Engineer: The target is a bacterial cytoplasmic protein: MINHFEEAHRFSRFNRKSLESDSTCGCFYCIEIYHPEKIDDWADEDENTAICPYCGIDSVIGESSGYPITKEFLKSMHEVWF

The starting antibody Fv, with heavy (HC) and light (LC) chains each numbered sequentially, is: VH: EVKLEESGGGLVQPGRSMKLSCVASGFDFSEKWMNWVRQSPEKGLEWIAQILNKLQDYETYYSDSVKGRFTISRDDSKSSVYLQMKNLRSEDMGIYYCTWLRSTKSNWGQGTSVTVSS VL: DVVMTQTPLSLPVSLGDQASISCRSSQSLLRGEGYNYLHWYLQKPGQSPKLLIHRASYRASGVPDRFSGSGSGTDFTLKISRVEAEDLGVYFCSQFLDNSYTFGGGTKLELK

Predicted structure:
């Protein structure tokens, strides 16, 4: 059985390059959806993992993940991961 | 450069009120969740209150120790967050920090001292 | 509330010693199979707390590699491989999930 909400999590790490080419991303902690240009802070030594500009959690996925960036999908991810 | 500057502390008698202020610069303040944290010798660091941004209806959260007595608020046009403290007790004594906390970074002001003494 | 318990409360050292500080949480800080949302702060005398390690094992920007964090779930450790004078102060573990923000009681790293 494939659990899309569990698999989508890997797109929240080391995602700077893919987010820079996306037009839509969302945070599965606070459920906000926005353009990646809003991201003003990046985690780890290489600054390659997005931090949500609103809630400050490293839980952002972009459209390049291949998963729907919708409030419904993000809420389902929240239930799995938080 | 991120900068947080607290003010409004001082000496206050038990049962009285005091309002703390914090002015922020160097980041997009209006979109960030903001917190107050206090520090005392007896209790160490203690989170006090949080206020969310406009998109989340400025929702507020409080520790049980201050619920009903303290009110956090913000004015995004002034890049400021406030803590209104009512019915102060000796247990509220400490250094109060305005904070922007993230899972991978944190920013704290220098703190403002609150002394509760009869 | 998540209770954070640190040991020891005081850790006397000589410069150049290895130091080890423990933090235990009353609830797991691991979210799914992702990160442990446990953070370490250092507060030097007269200063505000500064982030040292985030998500259990990741050094904050500018933190020397003599600092390392480890652990998962409820048990976490901060290690300093060779203590320097600038490392003296009080270390706090902390967690900031679900608007339930808590700190450990602190560990004072001090000279013998």
């Amino acid at each position: 059985m494939i659990n899309h909400f569990e698999e989508a999590h890997r797109f929240s790490r080391f995602n700077r390059k893919s987010l820079e080419s996306d037009s839509t991303c969302g945070c599965f902690y606070c459920i906000e959806i926005y353009h990646p240009e809003k991201i003003d802070d990046w985690a780890d030594e290489d600054e390659n993992t997005a931090i949500c500009p609103y809630c400050g959690i490293d839980s952002v996925i972009g459209e390049s993940s291949g998963y729907p960036i919708t409030k419904e999908f993000l809420k389902s991810m929240h239930e799995v991961w938080f | 450069e991120v900068k947080l500057e607290e003010s409004g502390g001082g000496l206050v008698q038990p049962g009285r009120s005091m309002k703390l202020s914090c002015v922020a610069s160097g980041f997009d303040f209006s979109e960030k969740w903001m917190n107050w944290v206090r520090q005392s010798p007896e209790k160490g660091l203690e989170w006090i209150a949080q206020i969310l941004n406009k998109l989340q209806d400025y929702e507020t959260y409080y520790s049980d120790s201050v619920k009903g007595r303290f009110t956090i608020s913000r004015d995004d046009s002034k890049s400021s967050v406030y803590l209104q403290m009512k019915n102060l007790r000796s247990e509220d004594m400490g250094i109060y920090y305005c904070t922007w906390l993230r899972s991978t970074k944190s920013n704290w002001g220098q703190g403002t001292s609150v002394t509760v003494s009869s | 509330d998540v209770v954070m318990t640190q040991t020891p409360l005081s850790l006397p050292v000589s410069l150049g010693d290895q130091a080890s500080i423990s933090c235990r949480s009353s609830q797991s800080l691991l979210r799914g199979e992702g990160y442990n949302y446990l953070h370490w702060y250092l507060q030097k005398p007269g200063q505000s707390p500064k982030l040292l390690i985030h998500r259990a094992s990741y050094r904050a920007s500018g933190v020397p590699d003599r600092f390392s964090g480890s652990g998962s779930g409820t048990d976490f450790t901060l290690k300093i491989s060779r203590v320097e004078a600038e490392d003296l102060g009080v270390y706090f573990c902390s967690q900031f999930l679900d608007n339930s923000y808590t700190f450990g009681g602190g560990t004072k790293l001090e000279l013998k």

Analyst: All structures and outcomes here are computed predictions, not laboratory measurements.

Engineer: What does HC Ser103Val, in CDR-H3, do?

Analyst: The model rates it far more likely to bind, and it becomes the parent sequence. Valine gives up serine's side-chain hydrogen bond to target Gly56 but keeps the backbone one, and adds packing against target Ile57 and Asp58. That nonpolar contact probably outweighs HC Thr104 leaving target Ile51.

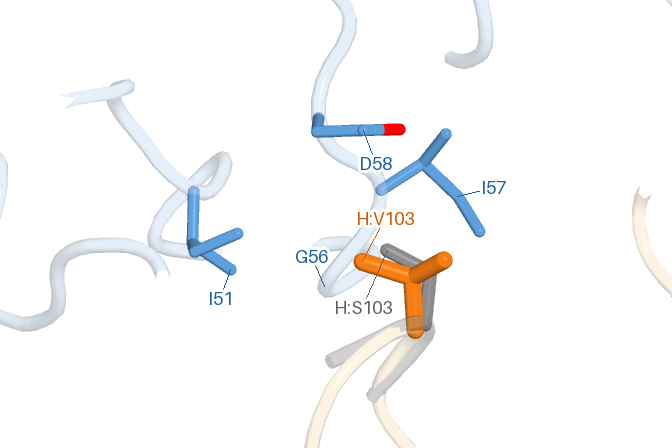
HC Ser103Val, with the old side chain gray, the new orange, and target Ile51, Gly56, Ile57 and Asp58 blue. Only one of the repeated predictions is pictured each time, with dashes for its possible hydrogen bonds; some don't hold up in repeat predictions, and the text doesn't count them.

Engineer: And HC Lys32Val with LC Tyr35Phe/Arg55His/Asp98Met?

Analyst: Predicted binding becomes far less likely. Two salt bridges disappear, from HC Lys32 in CDR-H1 to target Asp40 and from LC Arg55 in CDR-L2 to target Asp58. LC Phe35 also lacks the hydroxyl that bonded to target Arg13. These polar losses are plausible causes, though none is isolated.

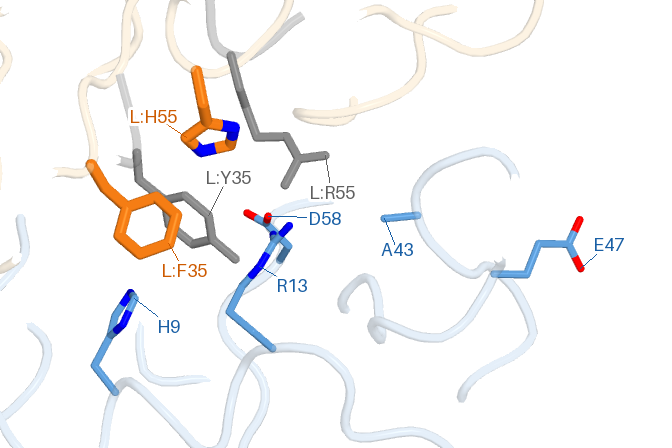
LC Tyr35Phe/Arg55His near target His9, Arg13 and Asp58.

Engineer: How about HC Trp33Tyr/Lys105Ser with LC Asn99Tyr/Tyr101Pro?

Analyst: This mutant is far less likely to bind, by the model. In CDR-H1, tryptophan's broad ring covers target Tyr29, Cys30, Tyr54 and Cys55, while tyrosine reaches only the last two. HC Ser105 forfeits a salt bridge to target Asp41. Neither LC position makes much contact before or after.

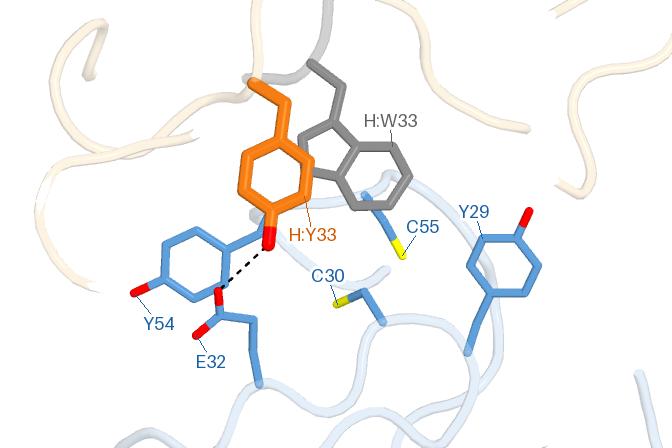
HC Trp33Tyr beside target Tyr29, Cys30, Tyr54 and Cys55.

Engineer: What happens with HC Arg102Trp in CDR-H3?

Analyst: It lowers the predicted chance of binding. Arginine rests against target Gly56, and tryptophan adds target Asp41, Ile51 and Pro53. However, HC Lys32 loses its bonds to target Asp40 and Pro53, suggesting that the bulky ring displaces a more useful neighbour.

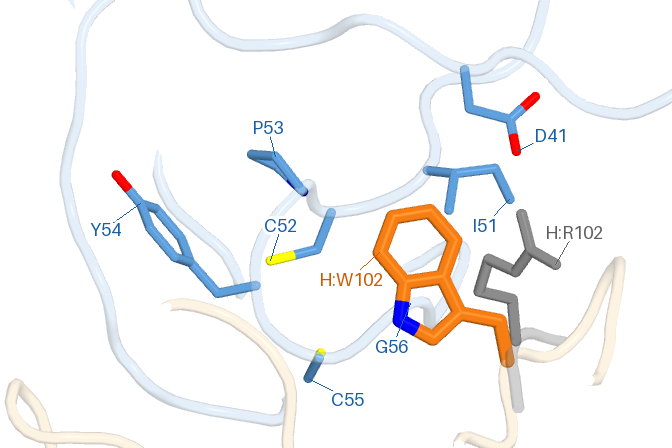
HC Arg102Trp with target Asp41, Ile51, Pro53 and Gly56.

Engineer: And HC Thr104Leu with LC Asp98Ile/Asn99Arg?

Analyst: Binding is much less likely in the model. Leucine keeps threonine's contact with target Ala43 and adds target Ile51 and Asp58. In CDR-L3, both new residues lose touch with target Tyr29, although LC Leu97 picks up a backbone hydrogen bond to it. The contacts don't readily explain so large a drop.

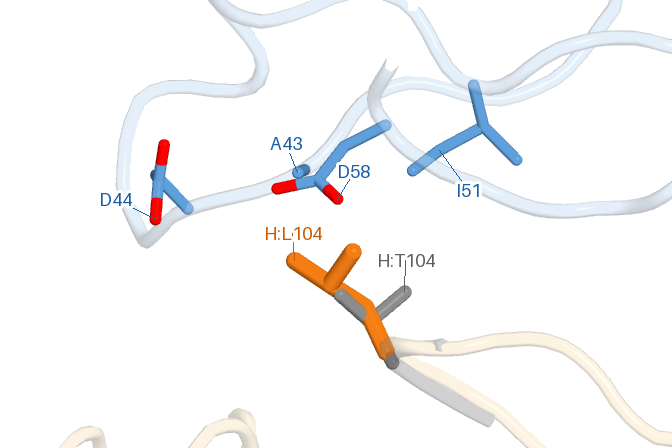
HC Thr104Leu near target Ala43, Ile51 and Asp58.

Engineer: What about LC Tyr35Asp in CDR-L1?

Analyst: It is predicted about as likely to bind as the parent sequence, which stays. Tyrosine's packing against target His9 and Arg13 gives way to a salt bridge with Arg13. The new carboxylate also lies near target Asp58, so repulsion may offset the attraction.

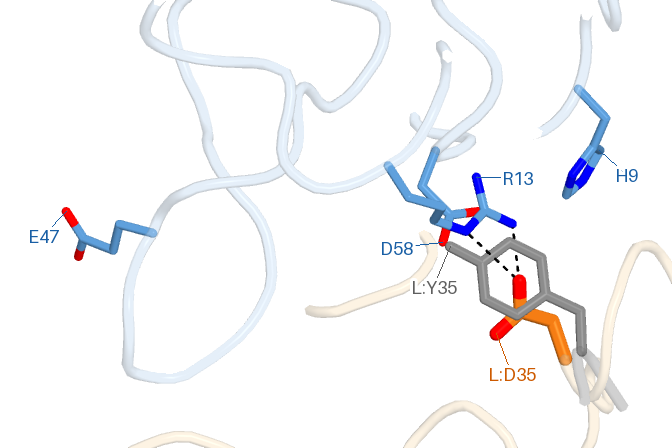
LC Tyr35Asp among target His9, Arg13 and Asp58.

Engineer: How does HC Trp33Tyr/Val103Ile with LC Arg55Asn fare?

Analyst: The model finds it far less likely to bind. HC Tyr33 hydrogen-bonds to target Glu32 but lacks tryptophan's packing on target Tyr29 and Tyr54. Neutral LC Asn55 cannot keep the salt bridge to target Asp58, and HC Lys32 loses its bridge too. HC Ile103 retains valine's contacts, making it the less obvious suspect.

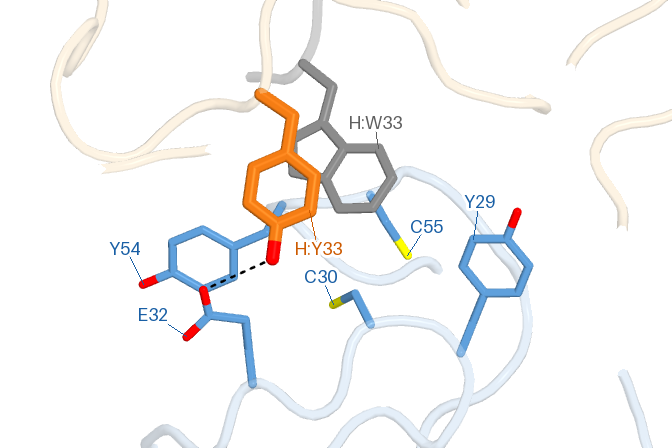
HC Trp33Tyr with target Tyr29, Cys30, Glu32, Tyr54 and Cys55.

Engineer: And HC Lys32Tyr alone?

Analyst: That makes predicted binding far less likely. Lysine pairs with target Asp40 and hydrogen-bonds to the backbone of target Pro53, whereas tyrosine only grazes Asp40. HC Arg102 takes over both partners, yet apparently cannot substitute for a flexible, positive side chain at HC position 32.

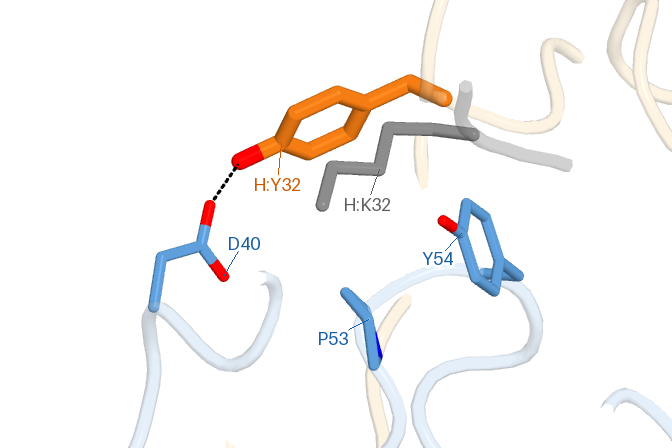
HC Lys32Tyr beside target Asp40, Pro53 and Tyr54.

Engineer: What comes of HC Val103Ala with LC Asp98Glu/Asn99Asp?

Analyst: The modelled likelihood of binding falls sharply. Alanine keeps the backbone bond to target Gly56 but is too short to pack against target Ile57 and Asp58. LC Glu98 loses the backbone bond to target Tyr29, and the whole pose shifts, so the blame may be shared.

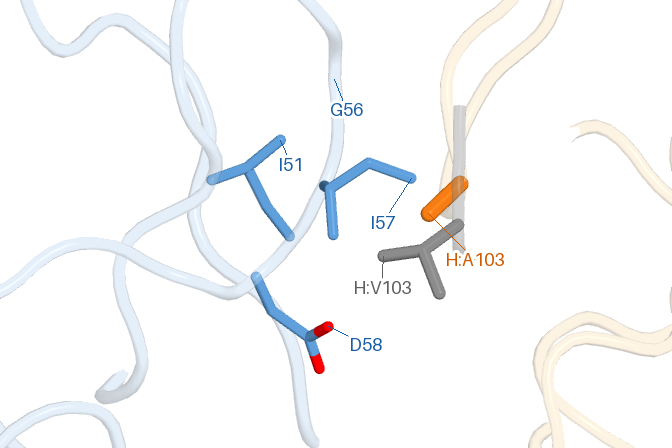
HC Val103Ala near target Gly56, Ile57 and Asp58.

Engineer: And HC Gln56Asn with LC Tyr35Ser/Leu97Ala?

Analyst: This one is less likely to bind, the model says. In CDR-H2, asparagine preserves glutamine's contacts with target Glu32. The smaller LC residues surrender packing, Ser35 on target His9 and Arg13, and Ala97 on target Tyr29 and Phe82. That lost coverage is the likelier cause.

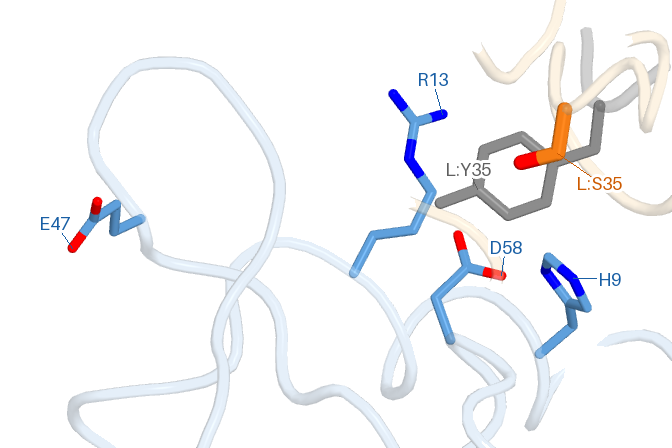
LC Tyr35Ser with target His9, Arg13 and Asp58.

Engineer: What about LC Glu33Ser/Asp98Ile/Asn99Arg?

Analyst: Its predicted chance of binding goes down. In CDR-L1, glutamate and serine both merely brush the target. The backbone bond to target Tyr29 again passes from LC position 98 to LC Leu97, and LC Tyr35 leaves target His9. These modest changes single out no mutation.

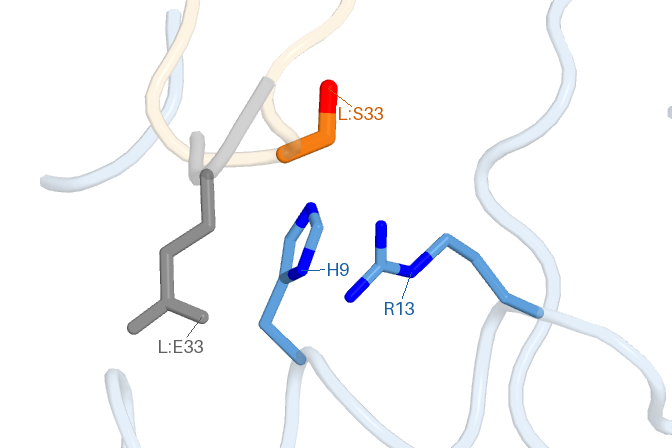
LC Glu33Ser near target His9 and Arg13.

Engineer: And HC Leu55Glu, in CDR-H2?

Analyst: Binding is about equally likely by the model, so the parent sequence stands. Leucine lies against target Tyr54, while glutamate only skims target Glu32. The leucine contact therefore looks dispensable.

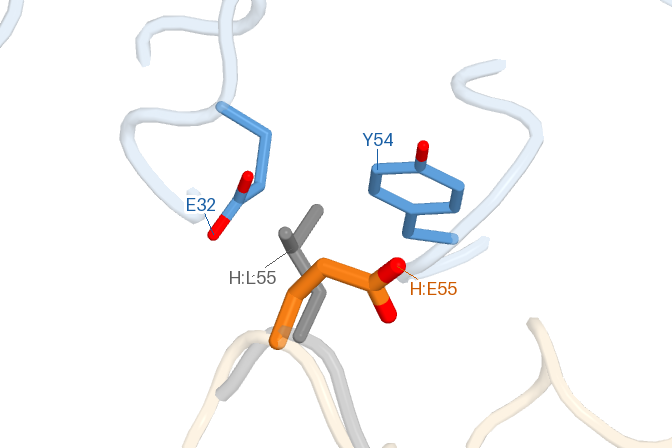
HC Leu55Glu with target Glu32 and Tyr54.

Engineer: What does HC Leu55Glu with LC Tyr35Asp/Asn99Arg give?

Analyst: A mutant the model considers more likely to bind, and all three mutations carry forward. HC Glu55 now packs against target Tyr54 as leucine did, LC Asp35 trades ring packing for a salt bridge to target Arg13, and LC position 99 remains marginal. Elsewhere, HC Trp33 gains a backbone bond to target Tyr54, and HC Val103 and Thr104 reach target Ile51. Two of these mutations are neutral alone, so the gain may come from LC Arg99 or from the combination.

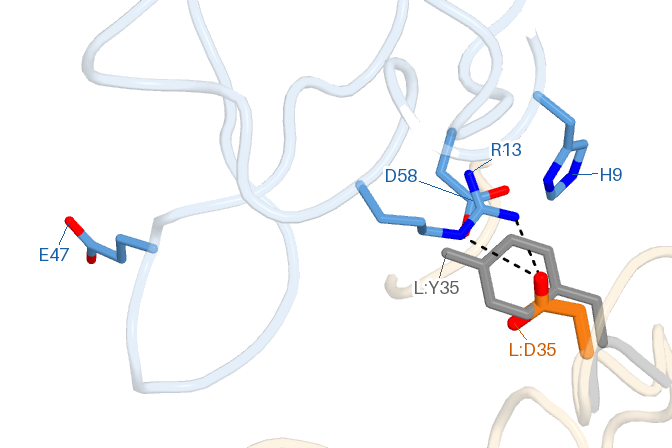
LC Tyr35Asp beside target His9, Arg13 and Asp58.

Engineer: How about HC Trp33Val with LC Arg31Phe/Arg55Lys/Asp98Leu?

Analyst: It is far less likely to bind, by the model, which cannot place the antibody reliably. The new contacts are thus unknown. In the parent sequence, HC Trp33 covers four target residues and LC Arg55 bridges target Asp44 and Asp58, so replacing them plausibly removes important anchors.

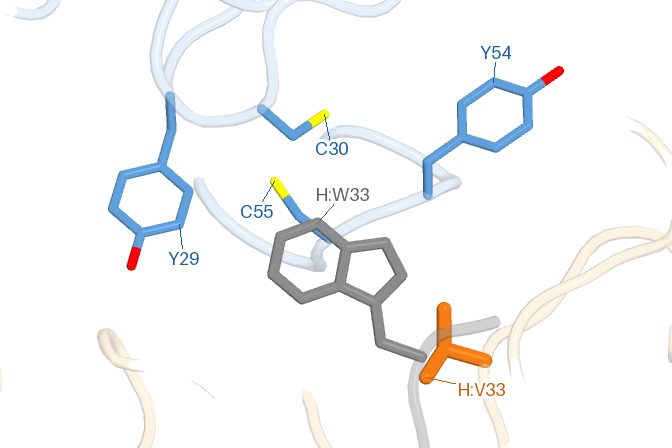
HC Trp33Val with target Tyr29, Cys30, Tyr54 and Cys55.

Engineer: And LC Gly34Phe/Leu38Phe/Asp98Ile/Ser100Pro, across CDR-L1 and CDR-L3?

Analyst: Predicted binding becomes more likely, making this the parent sequence. None of the new residues holds a lasting target contact, and of the old ones only LC Asp98 grazed target Tyr29. The effect may be indirect, through loop shape. LC Arg31 moves from target Trp81 to Phe82, and LC Tyr37 exchanges a bond to target Arg13 for packing on Ile57. LC Asp35 gains a hydrogen bond to target His9 and no longer sits close to the negative target Asp58.

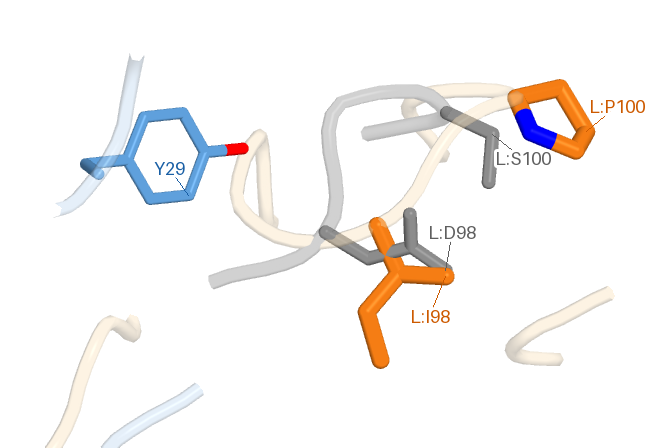
LC Asp98Ile/Ser100Pro with target Tyr29.

Engineer: What happens with HC Glu55Lys/Leu101Arg/Val103Ile/Thr104Ser?

Analyst: The model makes binding far less likely. HC Lys55 gains a salt bridge to target Glu32, and HC Arg101 bonds to the backbone of target Cys55, but CDR-H3 sits differently. HC Ile103 lacks valine's contacts with target Gly56, Ile57 and Asp58, and joins HC Ser104 in bonding to target Asp41, which loses its bridge to HC Arg102. The new bonds apparently cannot repay that rearrangement.

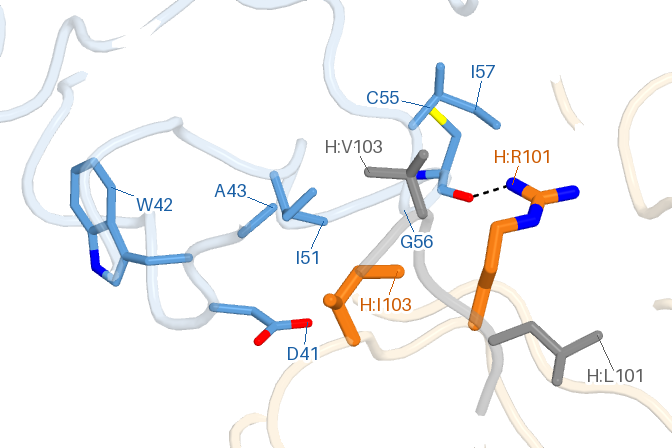
HC Leu101Arg/Val103Ile near target Asp41, Ile51, Cys55 and Gly56, with the old binder laid onto the new pose.

Engineer: And HC Val103Phe?

Analyst: It comes out less likely to bind in the prediction. Phenylalanine still touches target Ile57 and Asp58, but loses target Ile51 and the backbone bond to target Gly56. The ring is probably too large to let the two backbones meet.

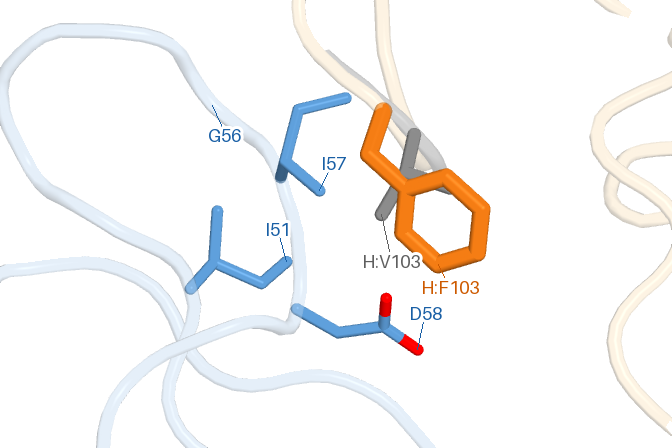
HC Val103Phe beside target Ile51, Gly56, Ile57 and Asp58.

Engineer: Which design is best overall?

Analyst: The one carrying HC Leu55Glu/Ser103Val and LC Gly34Phe/Tyr35Asp/Leu38Phe/Asp98Ile/Asn99Arg/Ser100Pro. The model is confident in its interface and rates it far more likely to bind than the start. Its sequence is: VH: EVKLEESGGGLVQPGRSMKLSCVASGFDFSEKWMNWVRQSPEKGLEWIAQILNKEQDYETYYSDSVKGRFTISRDDSKSSVYLQMKNLRSEDMGIYYCTWLRVTKSNWGQGTSVTVSS VL: DVVMTQTPLSLPVSLGDQASISCRSSQSLLRGEFDNYFHWYLQKPGQSPKLLIHRASYRASGVPDRFSGSGSGTDFTLKISRVEAEDLGVYFCSQFLIRPYTFGGGTKLELK

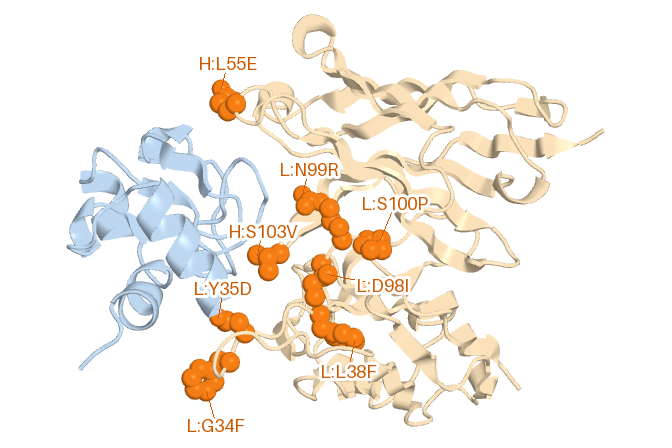
The whole final complex, with the target pale blue, the binder pale orange and side chains that differ from the start as orange spheres.

Engineer: What does this target want from a binder?

Analyst: The predictions favor a compact hydrophobic residue at HC position 103. Valine packs against target Ile51, Ile57 and Asp58 while keeping the backbone bond to Gly56, and it beats both serine and phenylalanine in single swaps. They also favor positive side chains facing the target's acids: HC Lys32 at Asp40, HC Arg102 and Lys105 at Asp41, and LC Arg55 at Asp44 and Asp58. HC Trp33 supplies a broad aromatic face for target Tyr29, Cys30, Tyr54 and Cys55, while LC Leu97 covers target Tyr29 and Phe82. Single mutations support HC Lys32 and Arg102, whereas the evidence for the others comes from combinations.

LC position 35 accepts tyrosine or aspartate opposite target Arg13, and HC position 55 accepts leucine or glutamate. The predictions argue against removing the positive anchors, shrinking HC Trp33 or putting large rings at HC positions 102 and 103, even when the replacement makes new contacts of its own.